# Side-chain swaps in an antibody Fv against a TfoX domain

The target is a TfoX N-terminal domain-containing protein from Rhodospirillales.

Target sequence: MLPSSFVGHVLDLLRPLGGVSARRMFGGYGLYKDGLMFALIAEDILYFKADTATEPSFRSAGMHPFTYRRRGRRTPVVMSYWEASPELFDDAEAMARWAARALDAAGRARKSGPTRPKPAPQNF

Starting Fv, with each chain numbered sequentially: VH: QVQLKESGPGILQPSQTLSLTCSFSGFSLGLGNSRQSWIRQPSGKGLEWLAHIDFSNEKSYNPSLKSRLKISKDTSNNQVFLKITSVDTADTATYYCVQYPYDYWGQGTSVTVSS VL: DIVLTQSPGSLAVSLGQRATISCRASESVDDGLISRLHWYQQKPGQPPKLLIYRGFNLASGIPDRFSGSGSRTDFTLTINPVEADDVATYYCQQRNELPITFGAGTKLEIK

Here is the predicted structure of the unmutated complex.
Amino acid sequence: MLPSSFVGHVLDLLRPLGGVSARRMFGGYGLYKDGLMFALIAEDILYFKADTATEPSFRSAGMHPFTYRRRGRRTPVVMSYWEASPELFDDAEAMARWAARALDAAGRARKSGPTRPKPAPQNF
Amino acid sequence: QVQLKESGPGILQPSQTLSLTCSFSGFSLGLGNSRQSWIRQPSGKGLEWLAHIDFSNEKSYNPSLKSRLKISKDTSNNQVFLKITSVDTADTATYYCVQYPYDYWGQGTSVTVSS
Amino acid sequence: DIVLTQSPGSLAVSLGQRATISCRASESVDDGLISRLHWYQQKPGQPPKLLIYRGFNLASGIPDRFSGSGSRTDFTLTINPVEADDVATYYCQQRNELPITFGAGTKLEIK
């Protein structure tokens, strides 16, 4: 299944990592490598998985976490996925480094965390 | 920082072709994650989306004007263009270029089609 | 085309009070859990400035006295408290389907 033009562009930029695929998810696409979701795309914005070790780098760059609102809930869900800085799209080496950090964070979260809520499937 | 600047003819006559240019700085059109759009606003009135083009050259047009609109870009010069053929006085407006998803707007360029 | 109907067309609010602006869409502007509905502020002689994106998210540099709520077809922009700098016209915009469309605007004045 061919993704949108933006998703295809991101997959091209991440080709040096090898084995990256996109799956449709609620509100966008999840990006996977080796069965780990390490990034997501919503409304043509790329977000990288982060944890307590990597979140300060995103905050200091002025980037924000992805949020969404479940039907019938007042409080938004804040996901541990943070905006990729726009300049990364002009810097393939930096893009690869940030993607690798996201993969590491995803690996740590799977090994040590409680069961995470499954994202709702959805069509774009 | 990303900046957009529109330029155009200012004044033109009915039946002529309106040509607009949006020049970008602080961002490369060839490598972006964005769409560039043209939006117009007649004086004292609301906003009307005209067209957009994305980094892969996919184009979309407002169907009410589609036969008169052509959007294009030159990534080597970091510019996006809009042409509107067969203008009339209803095309008098301020024209903006806009970059989504981060919603960077130019300052706008005023276009008057004289009666 | 998705038609966005804003109400009221204009309002006058005392400094320090709450202003509430409605945007109703002719069809849902939700795509899954994401509302593709945005709010802009426009002052005379300036381009529109993004206030709220995706229904409720505050844009960078916008004070938190601006907030957005709603989903599907009914959306609200709230300004609380209103300050003198808020005199402007406010537009909602949908990007859920082409053509991209805007509401007709709501003019806010201080009384």
């Amino acid at each position: 299944m061919l993704p949108s033009s933006f998703v295809g562009h991101v997959l091209d930029l991440l080709r040096p990592l090898g084995g990256v695929s996109a799956r449709r998810m609620f509100g966008g696409y999840g990006l996977y490598k080796d069965g780990l979701m390490f990034a997501l795309i919503a409304e043509d914005i790329l977000y990288f998985k982060a944890d307590t070790a990597t979140e300060p780098s995103f905050r200091s760059a002025g980037m924000h976490p992805f949020t969404y609102r479940r039907r019938g809930r007042r409080t938004p869900v804040v996901m541990s996925y943070w905006e990729a800085s726009p300049e990364l799209f002009d810097d393939a080496e930096a893009m690869a480094r940030w993607a690798a950090r996201a993969l590491d964070a995803a690996g740590r979260a799977r090994k040590s965390g409680p069961t995470r809520p499954k994202p709702a499937p959805q069509n774009f | 920082q990303v900046q957009l600047k529109e330029s155009g003819p200012g004044i033109l006559q009915p039946s002529q072709t309106l040509s607009l240019t949006c020049s970008f700085s602080g961002f490369s059109l060839g490598l972006g994650n964005s769409r560039q759009s043209w939006i117009r606003q007649p004086s004292g009135k609301g906003l009307e989306w005209l067209a957009h083009i994305d980094f892969s050259n996919e184009k979309s047009y407002n169907p009410s004007l589609k036969s008169r609109l052509k959007i294009s870009k030159d990534t080597s010069n970091n510019q996006v263009f809009l042409k509107i053929t067969s203008v009339d006085t209803a095309d008098t407006a301020t024209y903006y270029c806009v970059q989504y998803p981060y919603d960077y707007w130019g300052q706008g360029t005023s276009v008057t089609v004289s009666s | 085309d998705i038609v966005l109907t804003q109400s009221p067309g204009s309002l006058a609010v005392s400094l320090g009070q709450r202003a509430t602006i409605s945007c109703r869409a002719s069809e849902s502007v939700d795509d899954g859990l994401i509302s593709r509905l945005h709010w802009y502020q426009q002052k005379p002689g300036q381009p529109p400035k993004l206030l709220i994106y995706r229904g409720f998210n505050l844009a960078s540099g916008i004070p938190d006295r601006f907030s957005g709520s709603g989903s599907r077809t009914d959306f609200t922009l709230t300004i609380n408290p209103v300050e003198a700098d808020d005199v402007a016209t406010y537009y909602c915009q949908q990007r859920n389907e082409l053509p991209i469309t805007f509401g007709a605007g709501t003019k806010l004045e201080i009384k």

All structures and outcomes described here come from computer predictions and have not been measured in an experiment.

## The heavy-chain loops and CDR-L2

The first design makes the swap H:R35L in CDR-H1 (H: and L: mark the binder's heavy and light chains, and residues without a prefix belong to the target). The starting Fv has no reliably placed complex, so H:R35 has no known partners. The variant is predicted to bind less tightly than the start, which remains the best design so far. Its placement is also uncertain, so contacts cannot show why trading a positive charge for a hydrophobic side chain costs binding.

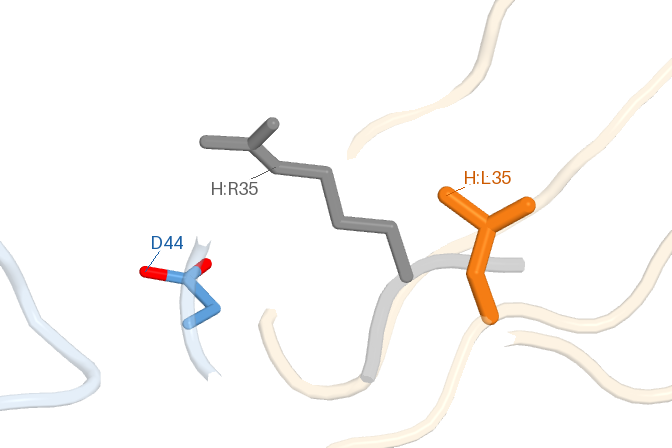
Close-up of H:R35L near the target's D44, with the old side chain in gray, the new one in orange and target residues in blue. Here and below, any dashes link polar atoms that lie close in one sampled model; the text counts only contacts that most of the models share.

Next comes H:F55N in CDR-H2, where the phenylalanine likewise has no assignable contacts. This variant is a worse predicted binder and is dropped. The complex stays unresolved, but a small polar amide may lack the broad nonpolar face that the ring could offer.

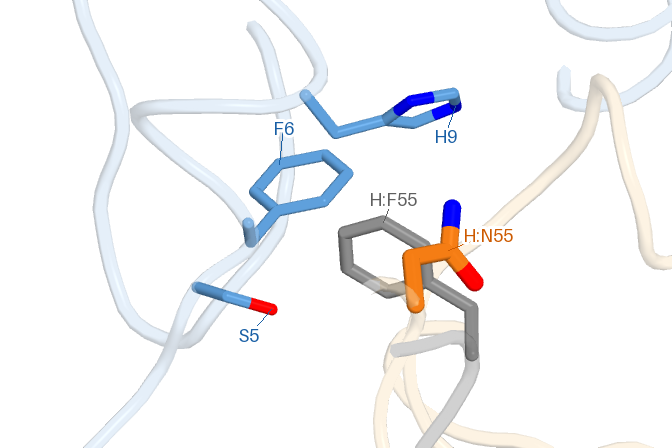
Close-up of H:F55N with the target's S5, F6 and H9.

L:R54G removes the side chain of a CDR-L2 arginine whose partners are still unknown. Predicted binding is reduced, and the start is kept. Again there is no trustworthy structure to read, though glycine gives up both charge and reach and can loosen a loop.

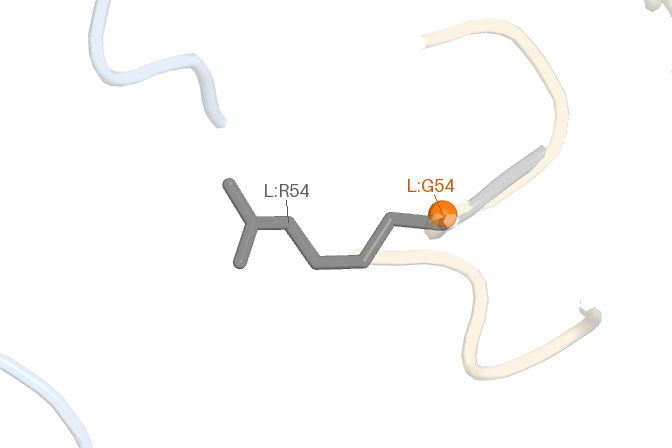
Close-up of L:R54G, with the old binder laid onto the new pose and no target residue near enough to draw.

The next design pairs H:Y102N in CDR-H3 with L:R54S, and neither original residue has defined contacts. The pair is a predicted loss for binding and is set aside. Both swaps put small polar groups in place of large side chains, but the placement remains uncertain and their effects cannot be separated.

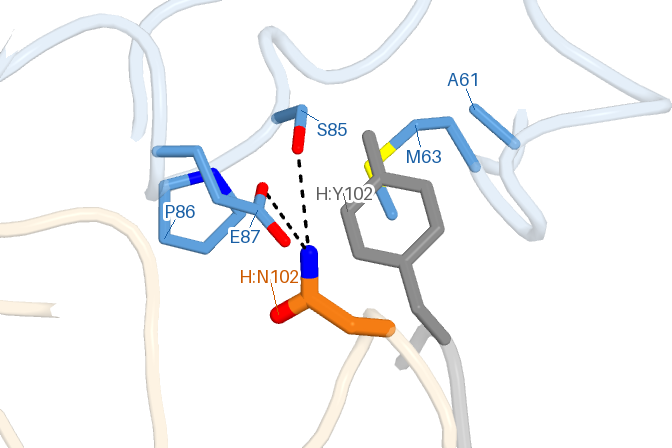
Close-up of H:Y102N with the target's A61, M63, S85, P86 and E87, the old binder laid onto the new pose.

## The light chain around E43 and Y68

L:R36K exchanges one positive residue for another in CDR-L1, where the arginine has no established partner. The variant is predicted to bind more tightly and becomes the best design so far. The complex now has a credible arrangement, with L:K36 lying against the loop residue E43. Lysine's slimmer tip may fit beside this acid more easily than arginine's wide guanidinium group.

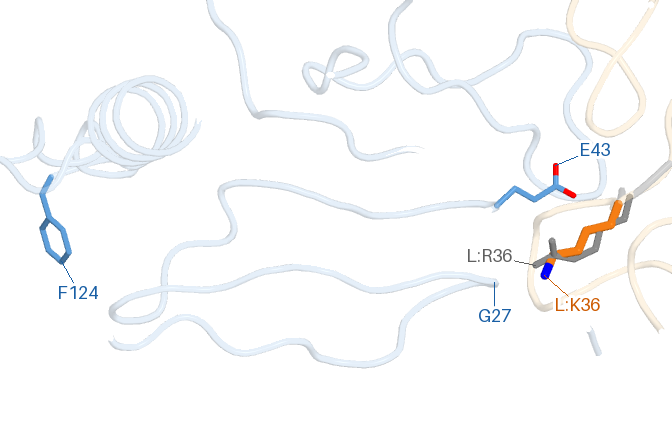
Close-up of L:R36K with the target's G27, E43 and F124.

Building on L:K36, H:L31Y and L:L33F replace two leucines with aromatic residues. H:L31 in CDR-H1 rests on F89 and D90, and L:L33 in CDR-L1 rests on Y68. The variant is about as good a predicted binder as the best design so far, and neither swap is kept.

H:Y31 touches P86 and D90, while L:F33 keeps Y68 and adds F124. Elsewhere L:I34 reaches G27, but H:S56 loses a hydrogen bond to S5. The gains and losses may simply cancel.

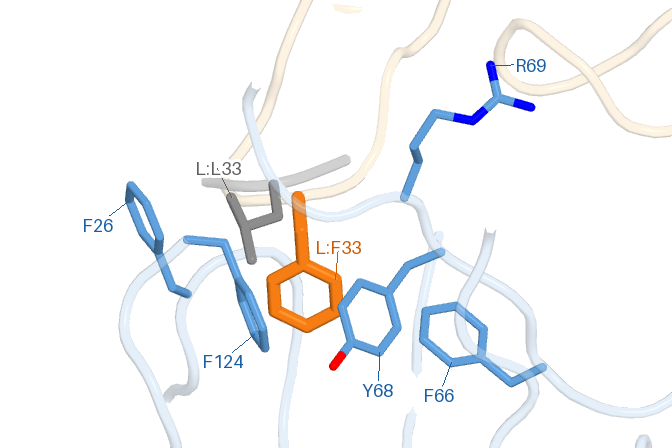
Close-up of L:L33F with the target's F26, F66, Y68, R69 and F124.

L:R54Y changes an arginine that now lies against E43, forms a salt bridge with it and hydrogen-bonds to Y47. Modelled binding falls steeply, so the arginine stays. The complex no longer has a dependable placement. Tyrosine is large and can form hydrogen bonds, but it carries no positive charge. Since glycine and serine also appear in weaker designs, this site probably needs a long cationic side chain.

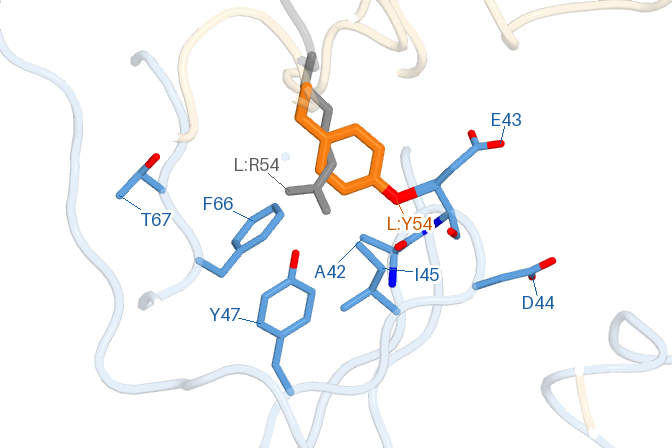
Close-up of L:R54Y with target residues including E43, D44, I45 and Y47.

## The heavy chain on the helices and I45

H:G32R and H:N33L change neighbors in CDR-H1. The glycine only grazes F6, H9 and F89, and the asparagine sits against F6 and F89. Together the swaps are a predicted gain for binding, and both are carried forward.

H:R32 lies on P86, hydrogen-bonds to its backbone and forms a salt bridge with D90. H:L33 covers F6, H9 and F89, although L:R54 loses its salt bridge to E43. Each new residue seems to suit its surroundings, with a cation beside an acid and a hydrophobic side chain among rings. This design cannot tell us how much each contributes.

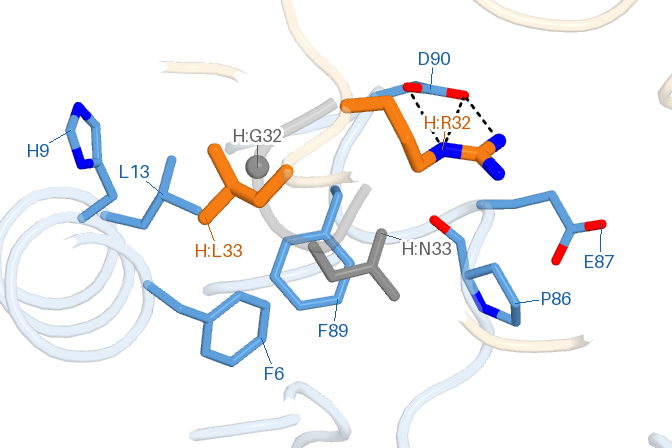
Close-up of H:G32R and H:N33L with target residues including F6, H9, P86, F89 and D90.

The next design combines H:P101I with L:Y53D. H:P101 in CDR-H3 rests on the strand residue I45, and the framework residue L:Y53 brushes H64 and E83. It is predicted to bind far less tightly, and both swaps are discarded. No convincing arrangement remains. Losing proline may relax the loop's shape, and aspartate may be repelled by E83, so either swap could be responsible.

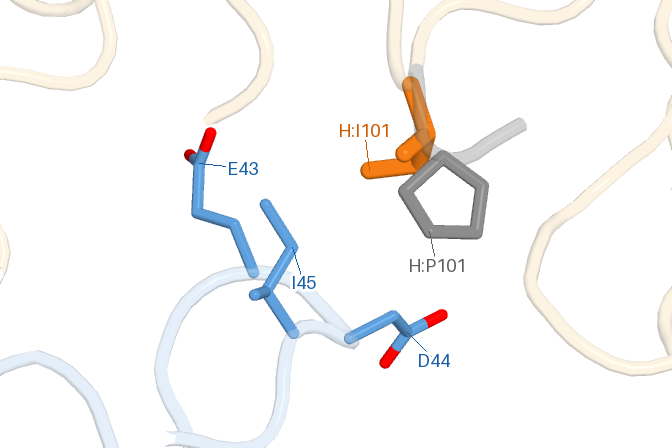
Close-up of H:P101I with the target's E43, D44 and I45.

H:S34T adds a methyl group to a CDR-H1 residue that makes no lasting contact with the target. The variant is a better predicted binder and becomes the best design so far. H:T34 makes no lasting contact either, so the interface does not explain the result. The branched side chain might steady the loop that carries H:R32 and H:L33.

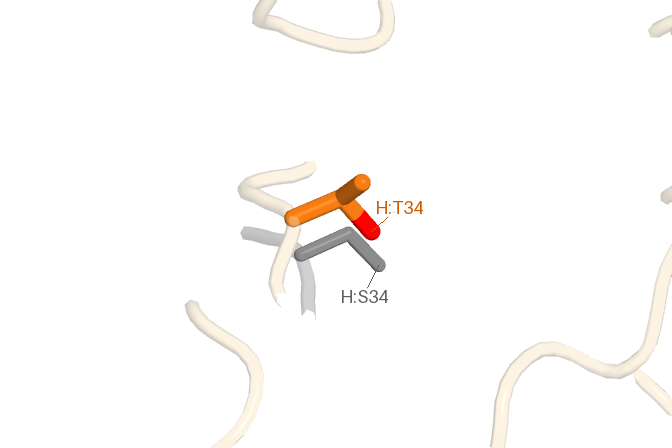
Close-up of H:S34T, with no target residue near enough to draw.

## The Y68 loop and the D90 patch

L:D31E and L:L33F both lie in CDR-L1. The aspartate has no consistent target partner, and the leucine touches Y68. Predicted binding is enhanced, and both swaps are kept.

L:F33 spreads across Y68, R69 and R70 and reaches P121, N123 and F124 in the target's tail. L:E31 comes close to the like-charged E43, and L:R54 stops packing against that residue. The ring's wider coverage is a plausible source of the gain, but L:L33F is never tested alone, and its earlier pairing with H:L31Y was neutral.

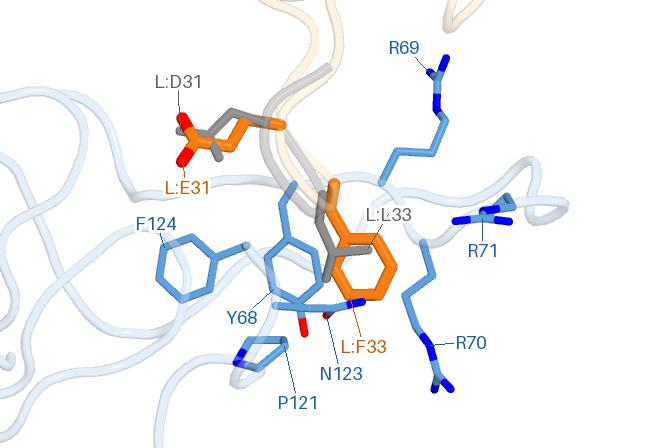
Close-up of L:L33F and L:D31E with the target's Y68, R69, R70, R71, P121, N123 and F124.

H:L31Y now appears by itself, replacing a leucine that leans on D90. The swap is a predicted loss, so leucine stays. Tyrosine touches only the same D90. Around it, H:R32 gains packing on D90, and L:E31 gains a salt bridge to R24 and contact with G27. However, L:F33 leaves R69 and L:K36 loses a salt bridge to E43. The bulkier ring may shift the whole Fv without adding a partner of its own.

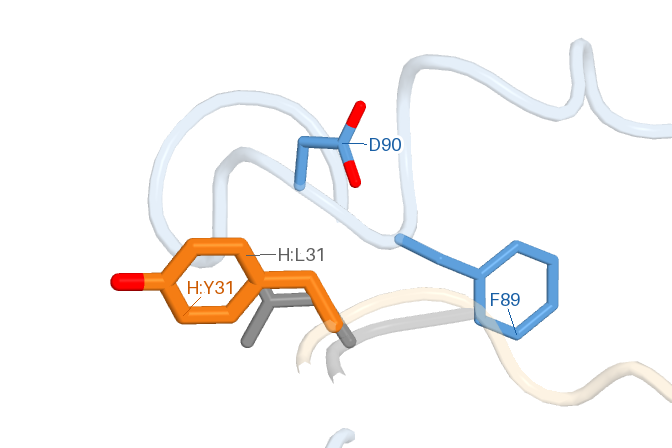
Close-up of H:L31Y with the target's F89 and D90.

L:N57L replaces a CDR-L2 asparagine that only skims T67. The variant is expected to bind more tightly and becomes the best design so far. Leucine settles against T67, whose methyl group offers a small nonpolar surface. L:I34 and L:R54 gain packing on E43, and L:R54 hydrogen-bonds to Y47. H:R32 gives up its hydrogen bond to the P86 backbone and L:F33 loses R69, but better seating of the light chain seems to outweigh these costs.

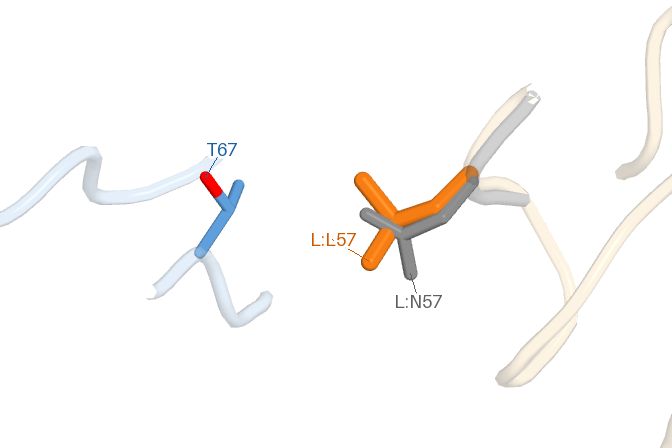
Close-up of L:N57L with the target's T67.

## CDR-H1, CDR-H2 and CDR-L2

H:R32S shortens the arginine that lies on P86 and pairs with D90. The result is a worse predicted binder, and arginine is retained. Serine makes only glancing contact with F89 and D90. H:R35 gains a salt bridge to D44, but H:Y102 leaves E83, L:K36 loses its salt bridge to E43, and L:R54 loses its packing there. This single swap suggests that the length and charge of H:R32 matter in their own right.

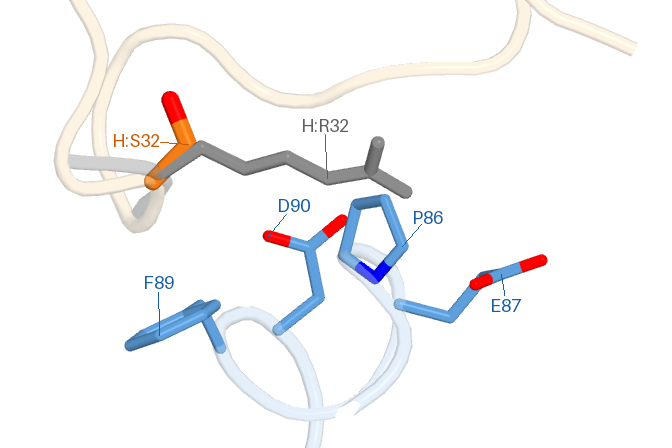
Close-up of H:R32S with the target's P86, E87, F89 and D90.

H:L31Y is then combined with H:F55L. H:L31 touches D90, while H:F55 covers S5, F6 and H9 on the N-terminal helix. Predicted binding is reduced, and neither swap is kept.

H:Y31 hardly meets F89 and D90, and H:L55 just reaches S5. H:P101 gains contact with D44, but H:Y102 loses E83, L:I34 loses E43, and the L:K36 salt bridge breaks. Leucine appears too small to replace the ring, though H:L31Y is already unfavorable alone and could account for the decline.

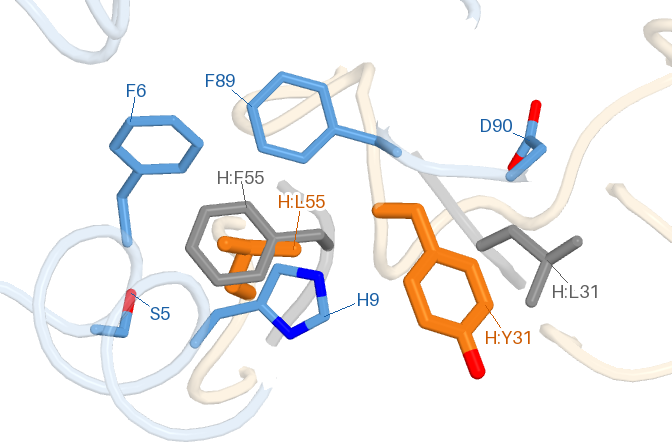
Close-up of H:L31Y and H:F55L with the target's S5, F6, H9, F89 and D90.

Another design joins H:F55L with L:L57Y, changing the ring on S5, F6 and H9 and the leucine on T67. It is a large predicted loss for binding and is dropped. The complex cannot be placed with confidence. Tyrosine may crowd T67 while the heavy chain loses its hold on the helix, but neither effect is isolated.

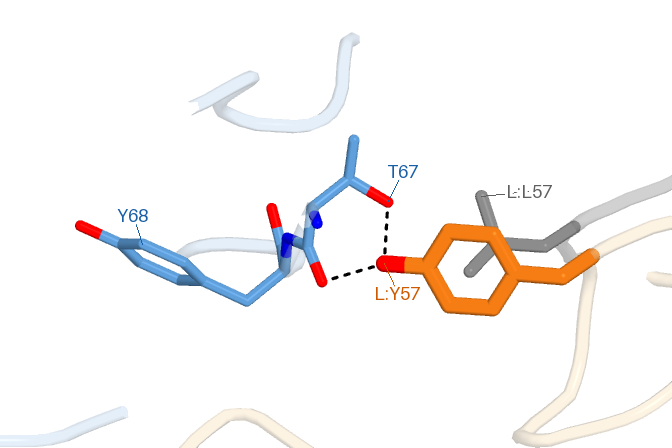
Close-up of L:L57Y with the target's T67 and Y68.

## What the target wants from a binder

The best design overall carries H:G32R, H:N33L, H:S34T, L:D31E, L:L33F, L:R36K and L:N57L. It is predicted to bind far better than the start, and its interface is modelled with confidence.

Final sequence: VH: QVQLKESGPGILQPSQTLSLTCSFSGFSLGLRLTRQSWIRQPSGKGLEWLAHIDFSNEKSYNPSLKSRLKISKDTSNNQVFLKITSVDTADTATYYCVQYPYDYWGQGTSVTVSS VL: DIVLTQSPGSLAVSLGQRATISCRASESVDEGFISKLHWYQQKPGQPPKLLIYRGFLLASGIPDRFSGSGSRTDFTLTINPVEADDVATYYCQQRNELPITFGAGTKLEIK

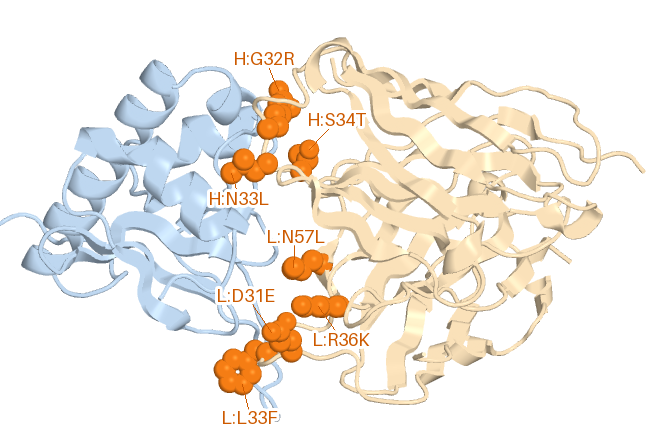
The whole final complex, with the target in pale blue, the binder in pale orange and side chains that differ from the start as orange spheres.

On the target's helices, the predictions favor hydrophobic cover with a positive charge beside it. H:L33 lies on F6, H9 and F89, and the aromatic H:F55 lies on S5, F6 and H9. The long H:R32 crosses P86 and pairs with D90, next to a compact H:L31. Threonine is preferred to serine at H:34, despite making no steady contact. In CDR-H3, H:P101 meets I45 and H:Y102 meets E83 and P86, though each is changed only alongside another swap.

At E43, the predictions favor two cations, L:K36 and L:R54, with the arginine also hydrogen-bonding to Y47 and L:I34 packing against E43 and F66. The neighboring loop takes nonpolar side chains: L:F33 on Y68 and R70, L:F56 on T67, Y68, R69 and P76, and L:L57 on T67. The framework residue L:R72 also touches R71, an untested meeting of like charges.

The predictions argue against removing the charge at L:R54, H:R32 or H:R35, shrinking H:F55, or placing tyrosine at H:31. They also disfavor H:P101I with L:Y53D and H:F55L with L:L57Y, where the cost can be assigned only to each pair.